Researcher: The target is a pyridoxamine 5'-phosphate oxidase family protein, with this sequence: MPTMTDDQAQEFLAAPRIGVLSIARVDLEQRTAPLSIPIWYEYAPGGDLSIVTPVDSFKATVLRAAGRATLLVEESVPRIRYVSVECELADELPPDPAHTRAMASRYLPQDQIEQFLANVPIEGRFVLRPVRWRSADLG

The starting design is a 74-residue minibinder: SKEVEKLAKKIAKLVKEVMKLAKKGGTSEETAKAVRAILVPFLQPEDFDPVKSMKIVVKLLEGMKKNLKKKLAQ

Folding the sequences together gives this model.
Amino acid sequence: MPTMTDDQAQEFLAAPRIGVLSIARVDLEQRTAPLSIPIWYEYAPGGDLSIVTPVDSFKATVLRAAGRATLLVEESVPRIRYVSVECELADELPPDPAHTRAMASRYLPQDQIEQFLANVPIEGRFVLRPVRWRSADLG
Amino acid sequence: SKEVEKLAKKIAKLVKEVMKLAKKGGTSEETAKAVRAILVPFLQPEDFDPVKSMKIVVKLLEGMKKNLKKKLAQ
């Protein structure tokens, strides 16, 4: 099975795709499965990933405690491909409507952005530094 | 519950109407991506309030429908 080159994997992730973010739940019971959720993300080749969420959200709490996460992005049409990136939490930026606007601008048509912003809470931005890449392109 | 079922049916109907307008305007692929994308912030199981979230999705889809109708009238 051919893996992607580094450039191919980065360009794949740079497109506005829907990812799955997985975060270990660090608690004393050790039976708790990771939190795994669909999510919007921001990425440009050579840089870090970002997600946005309210700073008091459950996912923000779990992410701070774990200090790391994995983002999986897959495609099945036109090609069967995936990229999986293990990341460390590198930074947390305070709540600002600009974070939500930037993220929504990747995913929504321009004429939907203001209505979206009017209906969602103000979000912080969490910067995720890639540390390990895995990929496949199955054609 | 019954309110969740009503909202689910309303969302399904709105998606069909949005996609019909998008086909008429030649924007089917872009619109389908936007419909899927709108759902992602509200598919958050541990932050999830289904009735509140579904009402927001309805409002966003109604706005998308209105915008598509406006573009077709121009």
């Amino acid at each position: 099975m051919p893996t992607m080159t580094d450039d191919q994997a980065q360009e794949f992730l740079a497109a506005p795709r829907i990812g799955v973010l997985s975060i270990a739940r660090v608690d004393l019971e050790q039976r708790t499965a990771p939190l795994s959720i669909p999510i919007w993300y921001e990425y440009a080749p050579g840089g870090d990933l970002s997600i946005v969420t309210p700073v008091d959200s459950f996912k923000a709490t779990v992410l701070r405690a774990a200090g790391r996460a994995t983002l999986l992005v897959e495609e099945s049409v036109p090609r069967i491909r995936y990229v999986s990136v293990e990341c460390e939490l590198a930074d947390e930026l305070p709540p600002d409507p600009a974070h939500t606007r930037a993220m929504a601008s990747r995913y929504l048509p321009q004429d939907q952005i203001e209505q979206f912003l009017a209906n969602v809470p103000i979000e912080g931005r969490f910067v995720l530094r890639p540390v390990r890449w895995r990929s496949a392109d199955l054609g | 519950s019954k309110e969740v079922e009503k909202l689910a049916k309303k969302i399904a109907k709105l998606v069909k109407e949005v996609m019909k307008l998008a086909k008429k305007g030649g924007t089917s692929e872009e619109t389908a991506k936007a419909v899927r994308a709108i759902l992602v912030p509200f598919l958050q199981p541990e932050d999830f309030d289904p009735v509140k979230s579904m009402k927001i999705v309805v409002k966003l889809l109604e706005g998308m429908k209105k915008n598509l109708k406006k573009k077709l009238a121009q």

How does it sit?

Modeller: All structures and binding changes here are computed predictions, unconfirmed by measurement. The binder's second helix lies against the target's Ile18, Trp40, Pro109 and Phe116. The following loop reaches target Pro38, Phe58 and Lys59, and the third helix runs along the target's helical stretch from Asp111 to Asn119.

Researcher: What happens with F48D and L60I?

Modeller: The predicted effect is about neutral, so the starting design remains the current lead. Binder loop position 48 makes no lasting contact as either residue. In the third helix, Ile60 keeps leucine's contact with target Phe116 but loses Gln115, and binder Asp47 loses its salt bridge to target Lys59. A similarly sized hydrophobic side chain seems acceptable at 60.

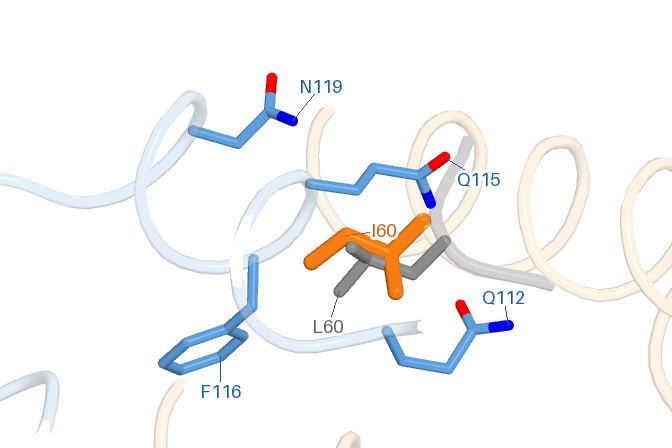
L60I is shown beside target Gln115 and Phe116, with the old side chain gray, the new one orange and target residues blue. These views use one predicted model apiece and draw its polar contacts as dashes; the description keeps to bonds found in a majority of the models.

Researcher: And L60Y with M64S?

Modeller: That design underperforms in silico. Tyr60 meets target Gln112 instead of Gln115 and Phe116, while the small, polar Ser64 gives up methionine's contact with Gln112. Either change could weaken the third helix's fit.

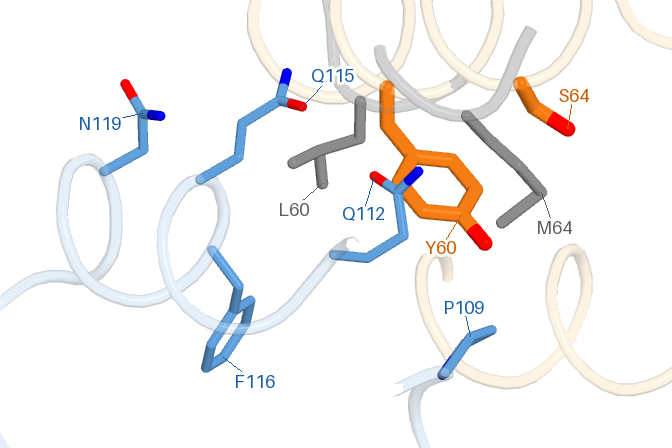
L60Y and M64S are shown with target Gln112, Gln115 and Phe116.

Researcher: What about L39A and E46Y?

Modeller: This is a better predicted binder and becomes the current lead, carrying both changes forward. Binder position 39, in the second helix, stays off the target. In the loop, Tyr46 keeps glutamate's contact with target Phe58 and adds Leu35. An aromatic ring plausibly suits those hydrophobic neighbours better than a carboxylate, although the pairing prevents crediting it alone.

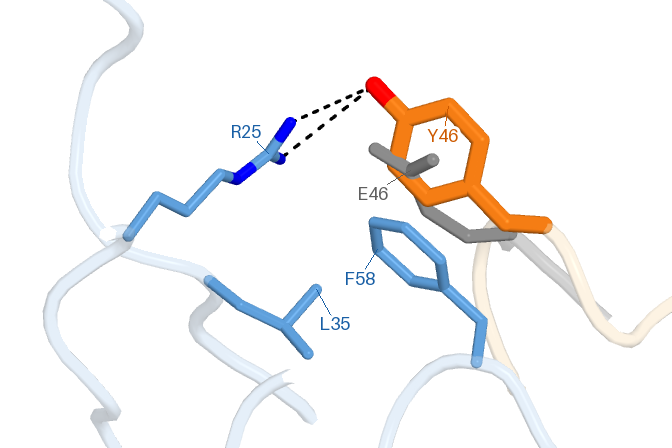
E46Y is shown with target Arg25, Leu35 and Phe58.

Researcher: How do I38V and P41K fare?

Modeller: They outperform the current lead in silico, and both are kept. In the binder's second helix, Val38 only grazes target Leu108, which isoleucine rested against. Lys41 preserves proline's contacts with target Trp40 and Phe116 and adds a salt bridge to Glu123. Lysine looks well matched here, since its hydrocarbon stem can lie against the rings while its charged tip reaches the acid.

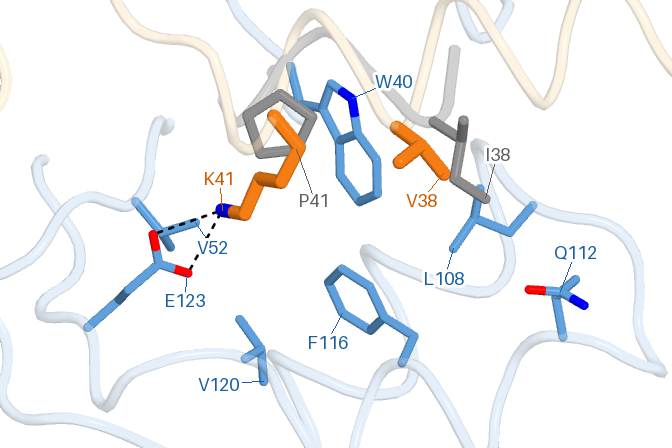
P41K and I38V are shown with target Trp40, Leu108, Phe116 and Glu123.

Researcher: What do A34L and V38L do?

Modeller: Together they are expected to hurt. Binder Leu34 adds target Leu108 to alanine's contact with Pro109, and Leu38 also settles against Leu108. However, binder Asn67 loses its hold on target Asp111, including a backbone hydrogen bond. The added bulk may nudge the neighbouring helix out of position.

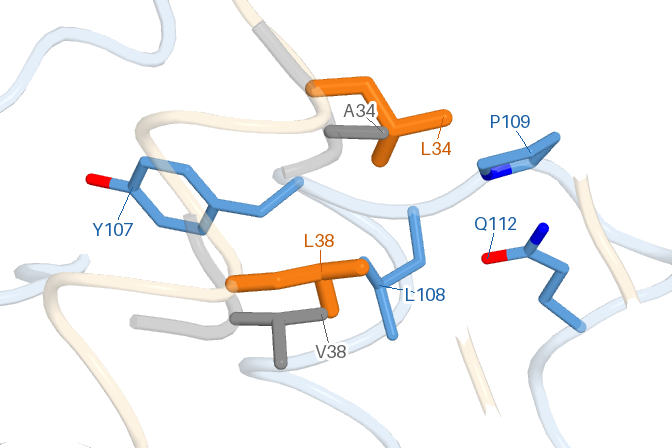
A34L and V38L are shown with target Leu108 and Pro109.

Researcher: And E30N with K41N?

Modeller: The predicted effect is negative. Binder position 30, in the second helix, just brushes target Pro109 either way. Asn41 still touches target Trp40 and hydrogen-bonds to its backbone, but loses Phe116 and the Glu123 salt bridge. A short, neutral side chain probably cannot cover what lysine does.

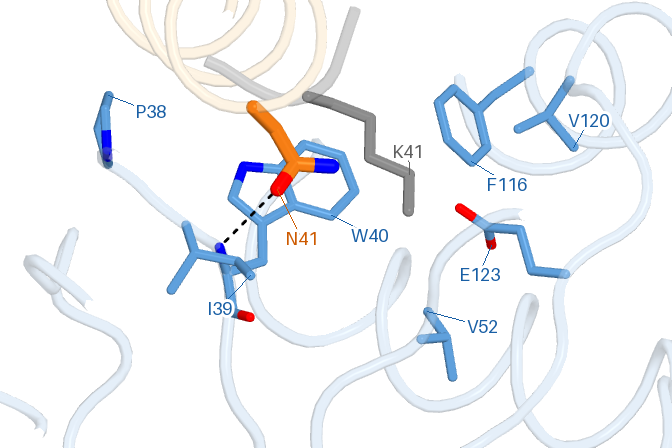
K41N is shown with target Trp40, Phe116 and Glu123.

Researcher: What about K41Q alone?

Modeller: It gives a poorer predicted binder. Gln41 keeps the contacts with target Trp40 and Phe116, but offers Glu123 a neutral hydrogen bond in place of the salt bridge. With nothing else changed, this suggests that the positive charge itself matters.

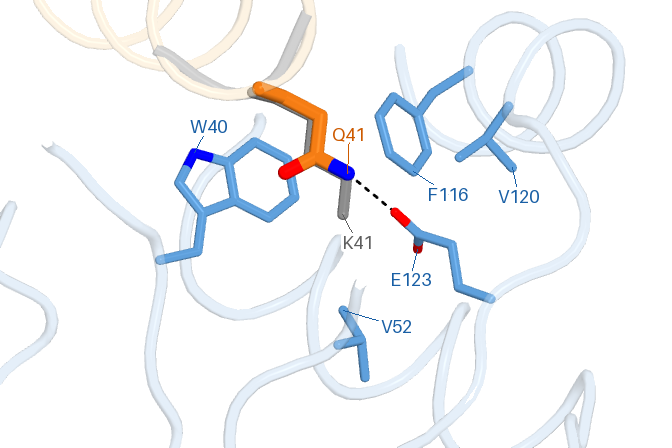
K41Q is shown with target Trp40, Phe116 and Glu123.

Researcher: How about K41L with Y46E?

Modeller: That combination is predicted to be severely damaging. Leu41 lies against target Trp40 and Phe116 but has no charge to offer Glu123. Glu46 keeps target Phe58 and loses Leu35. Both losses may contribute, and their shares cannot be separated.

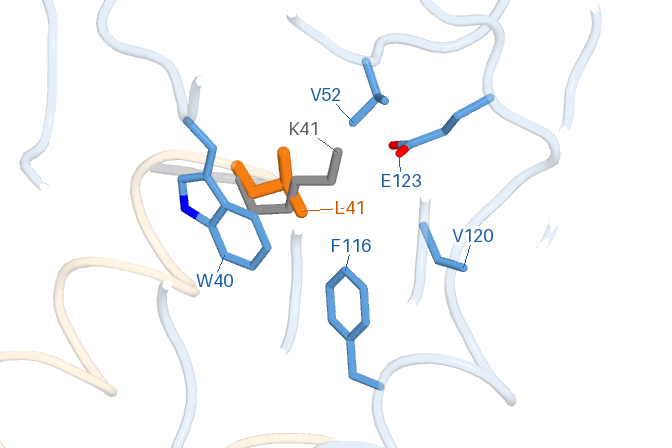
K41L is shown with target Trp40, Phe116 and Glu123.

Researcher: And Y46M with N67M?

Modeller: These are predicted to be tolerated, with no real gain, so the current lead stays. Met46 touches target Phe58 but not Leu35. Met67 remains against target Asp111 without asparagine's backbone hydrogen bond, while binder Asp47 gains one to target Phe58. Neither the Leu35 contact nor the Asp111 hydrogen bond therefore looks indispensable.

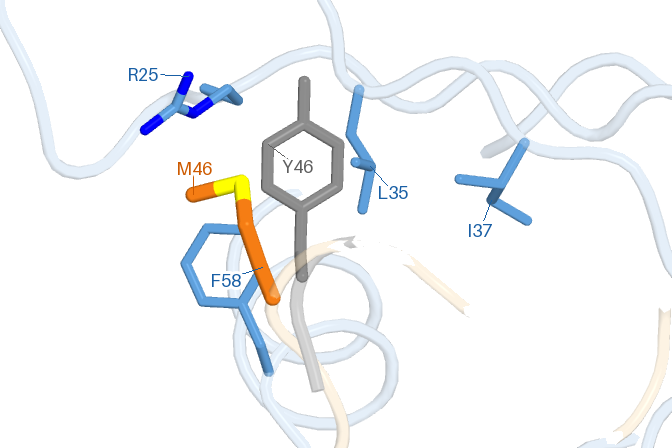
Y46M is shown with target Leu35 and Phe58.

Researcher: What comes of K41E and K59R?

Modeller: The design underperforms in silico by a wide margin. Glu41 hydrogen-bonds to the backbone of target Trp40, but loses Phe116 and puts a negative charge near Glu123. In the binder's third helix, Arg59 trades a backbone hydrogen bond involving target Gln115 for a hydrogen bond to Asn119. Turning attraction into repulsion at 41 is a likely cause, though arginine may contribute.

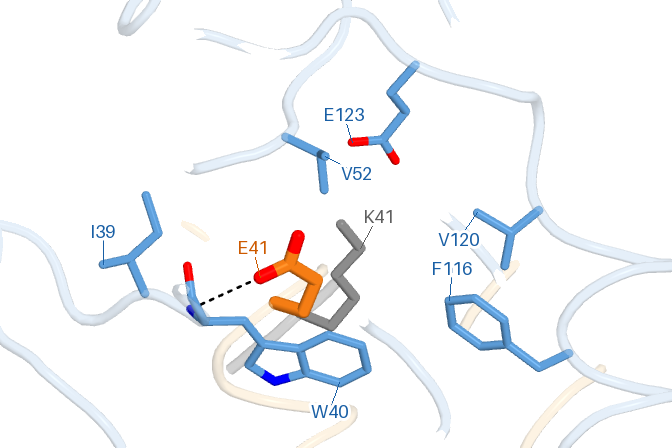
K41E is shown with target Trp40, Phe116 and Glu123.

Researcher: What does E30K do?

Modeller: It is predicted to be advantageous and joins the current lead. Binder Lys30 rests against target Pro109, which glutamate only skimmed, perhaps because lysine's longer hydrocarbon stem suits the proline ring. Elsewhere, binder Tyr46 gains a hydrogen bond to target Arg25. Lys30 forms no salt bridge, so the contacts do not show whether its charge matters.

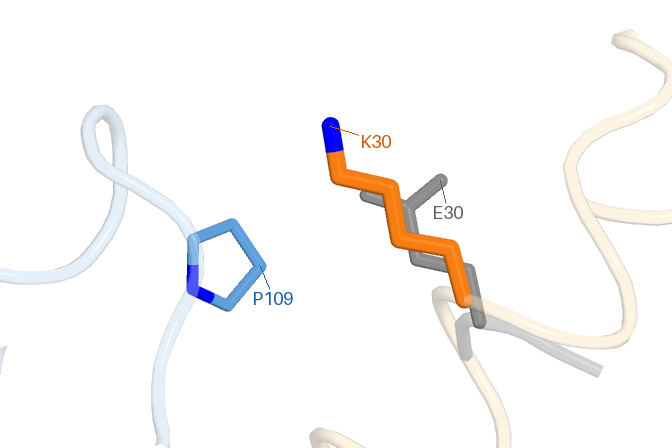
E30K is shown with target Pro109.

Researcher: And A37L with V38F?

Modeller: That pair makes a poorer predicted binder. Leu37 keeps alanine's contacts with target Trp40 and Tyr107 and adds Ile18 and Leu108, while Phe38 reaches Leu108 and Phe116. But binder Ala34 leaves target Pro109, Ile56 leaves target Asn119, and Tyr46 loses its bond to target Arg25. Larger side chains on this face of the second helix may gain local contact at the expense of the overall fit.

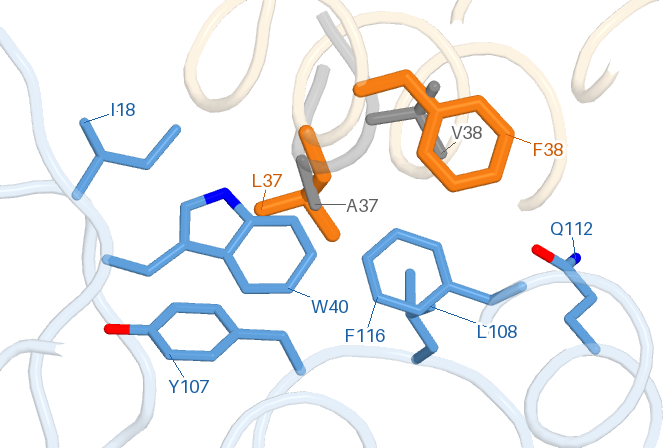
A37L and V38F are shown with target Trp40, Tyr107, Leu108 and Phe116.

Researcher: What about K41P and F48W?

Modeller: The predicted effect is strongly negative. Pro41 retains target Trp40 and Phe116 but cannot pair with Glu123. Binder Phe48 touches target Phe58 in the current lead, whereas Trp48 meets Pro121 instead. The binder's contacts with target Pro109 through Lys30 and Arg25 through Tyr46 also disappear. Losing the salt bridge probably matters, but the loop change could too.

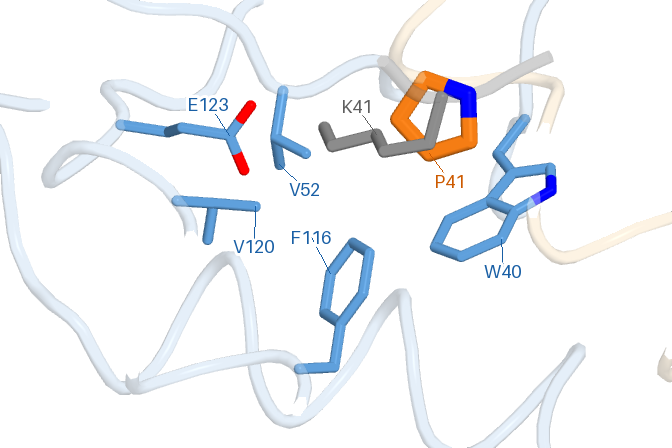
K41P is shown with target Trp40, Phe116 and Glu123.

Researcher: How does R36Y fare?

Modeller: Predicted binding is essentially unchanged, and the change is not carried forward. In the second helix, Tyr36 lies against target Ile18 as arginine does, although binder Ala37 loses touch with target Tyr107. Either a long stem or a ring seems able to cover Ile18.

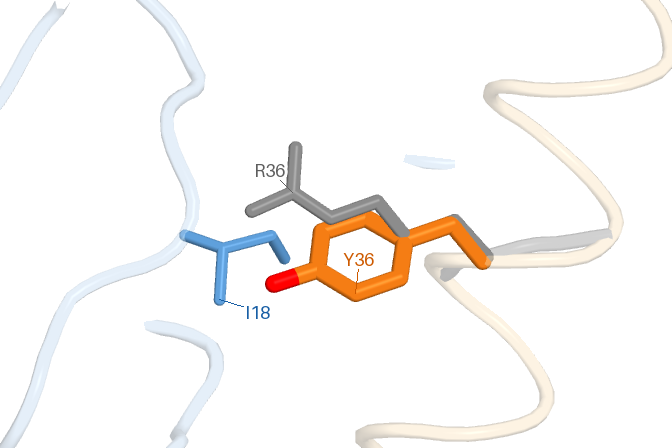
R36Y is shown with target Ile18.

Researcher: And K59L?

Modeller: It is expected to hurt. Binder Leu59 keeps the backbone hydrogen bond involving target Gln115, so the local contacts do not explain the result. The losses lie farther away, where binder Lys30 leaves target Pro109, and Tyr46 and Asn67 lose their hydrogen bonds to target Arg25 and Asp111.

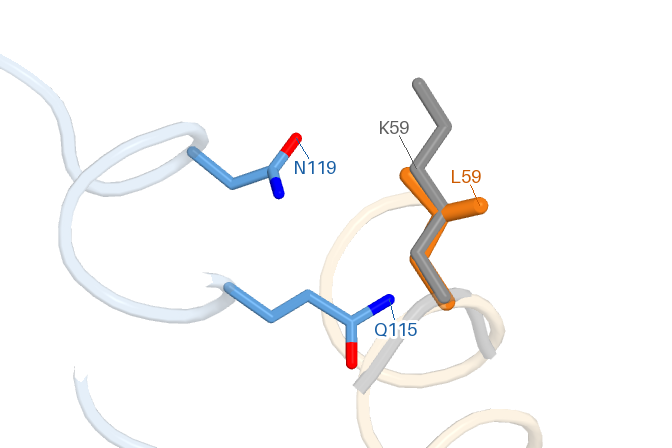
K59L is shown with target Gln115 and Asn119.

Researcher: What about L60V?

Modeller: This design underperforms in silico. Binder Leu60 sits against target Gln115 and Phe116, whereas valine makes only glancing contact with them and with Asn119. Binder Asn67 also loosens against target Asp111. Valine is probably too short here, given that isoleucine still reaches Phe116 and appears tolerated.

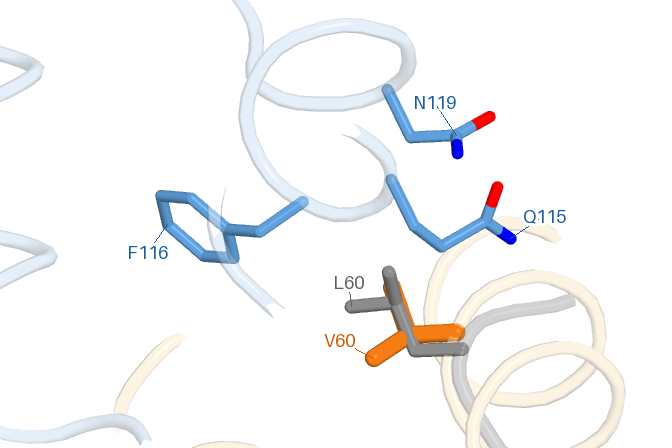
L60V is shown with target Gln115, Phe116 and Asn119.

Researcher: Which design is best overall?

Modeller: The one carrying E30K, I38V, L39A, P41K and E46Y. It is a far better predicted binder than the start, and its interface is modelled with confidence. Its sequence is: SKEVEKLAKKIAKLVKEVMKLAKKGGTSEKTAKAVRAVAVKFLQPYDFDPVKSMKIVVKLLEGMKKNLKKKLAQ

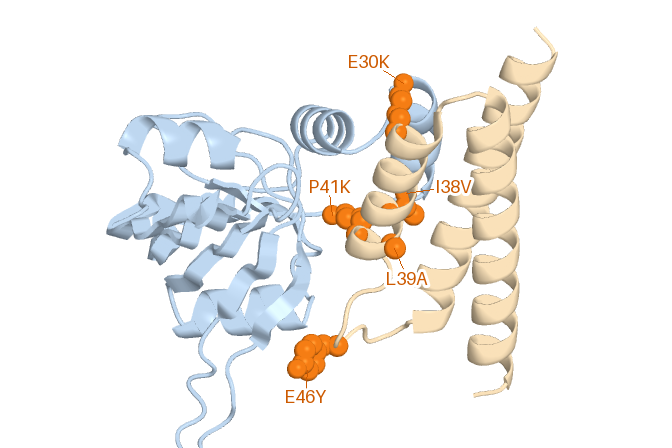
The whole final complex is shown with the target pale blue, the binder pale orange and side chains that differ from the start as orange spheres.

Researcher: So what does this target want from a binder?

Modeller: The predictions most clearly favor a long, positively charged side chain at binder position 41, lying against target Trp40 and Phe116 and pairing with Glu123. They also favor lysine at 30 against target Pro109, and a leucine-sized hydrophobic residue at 60 against target Phe116, which binder Phe42 touches too. At 46, tyrosine meets target Arg25, Leu35 and Phe58, though methionine appears tolerated. Position 36 accepts arginine or tyrosine against target Ile18.

The predictions argue against neutral or acidic residues at 41, valine at 60 and leucine at 59. Paired changes also suggest avoiding glutamate at 46 and tyrosine at 60, and keeping 34, 37 and 38 small, since added bulk there comes with lost contacts elsewhere and weaker predicted binding.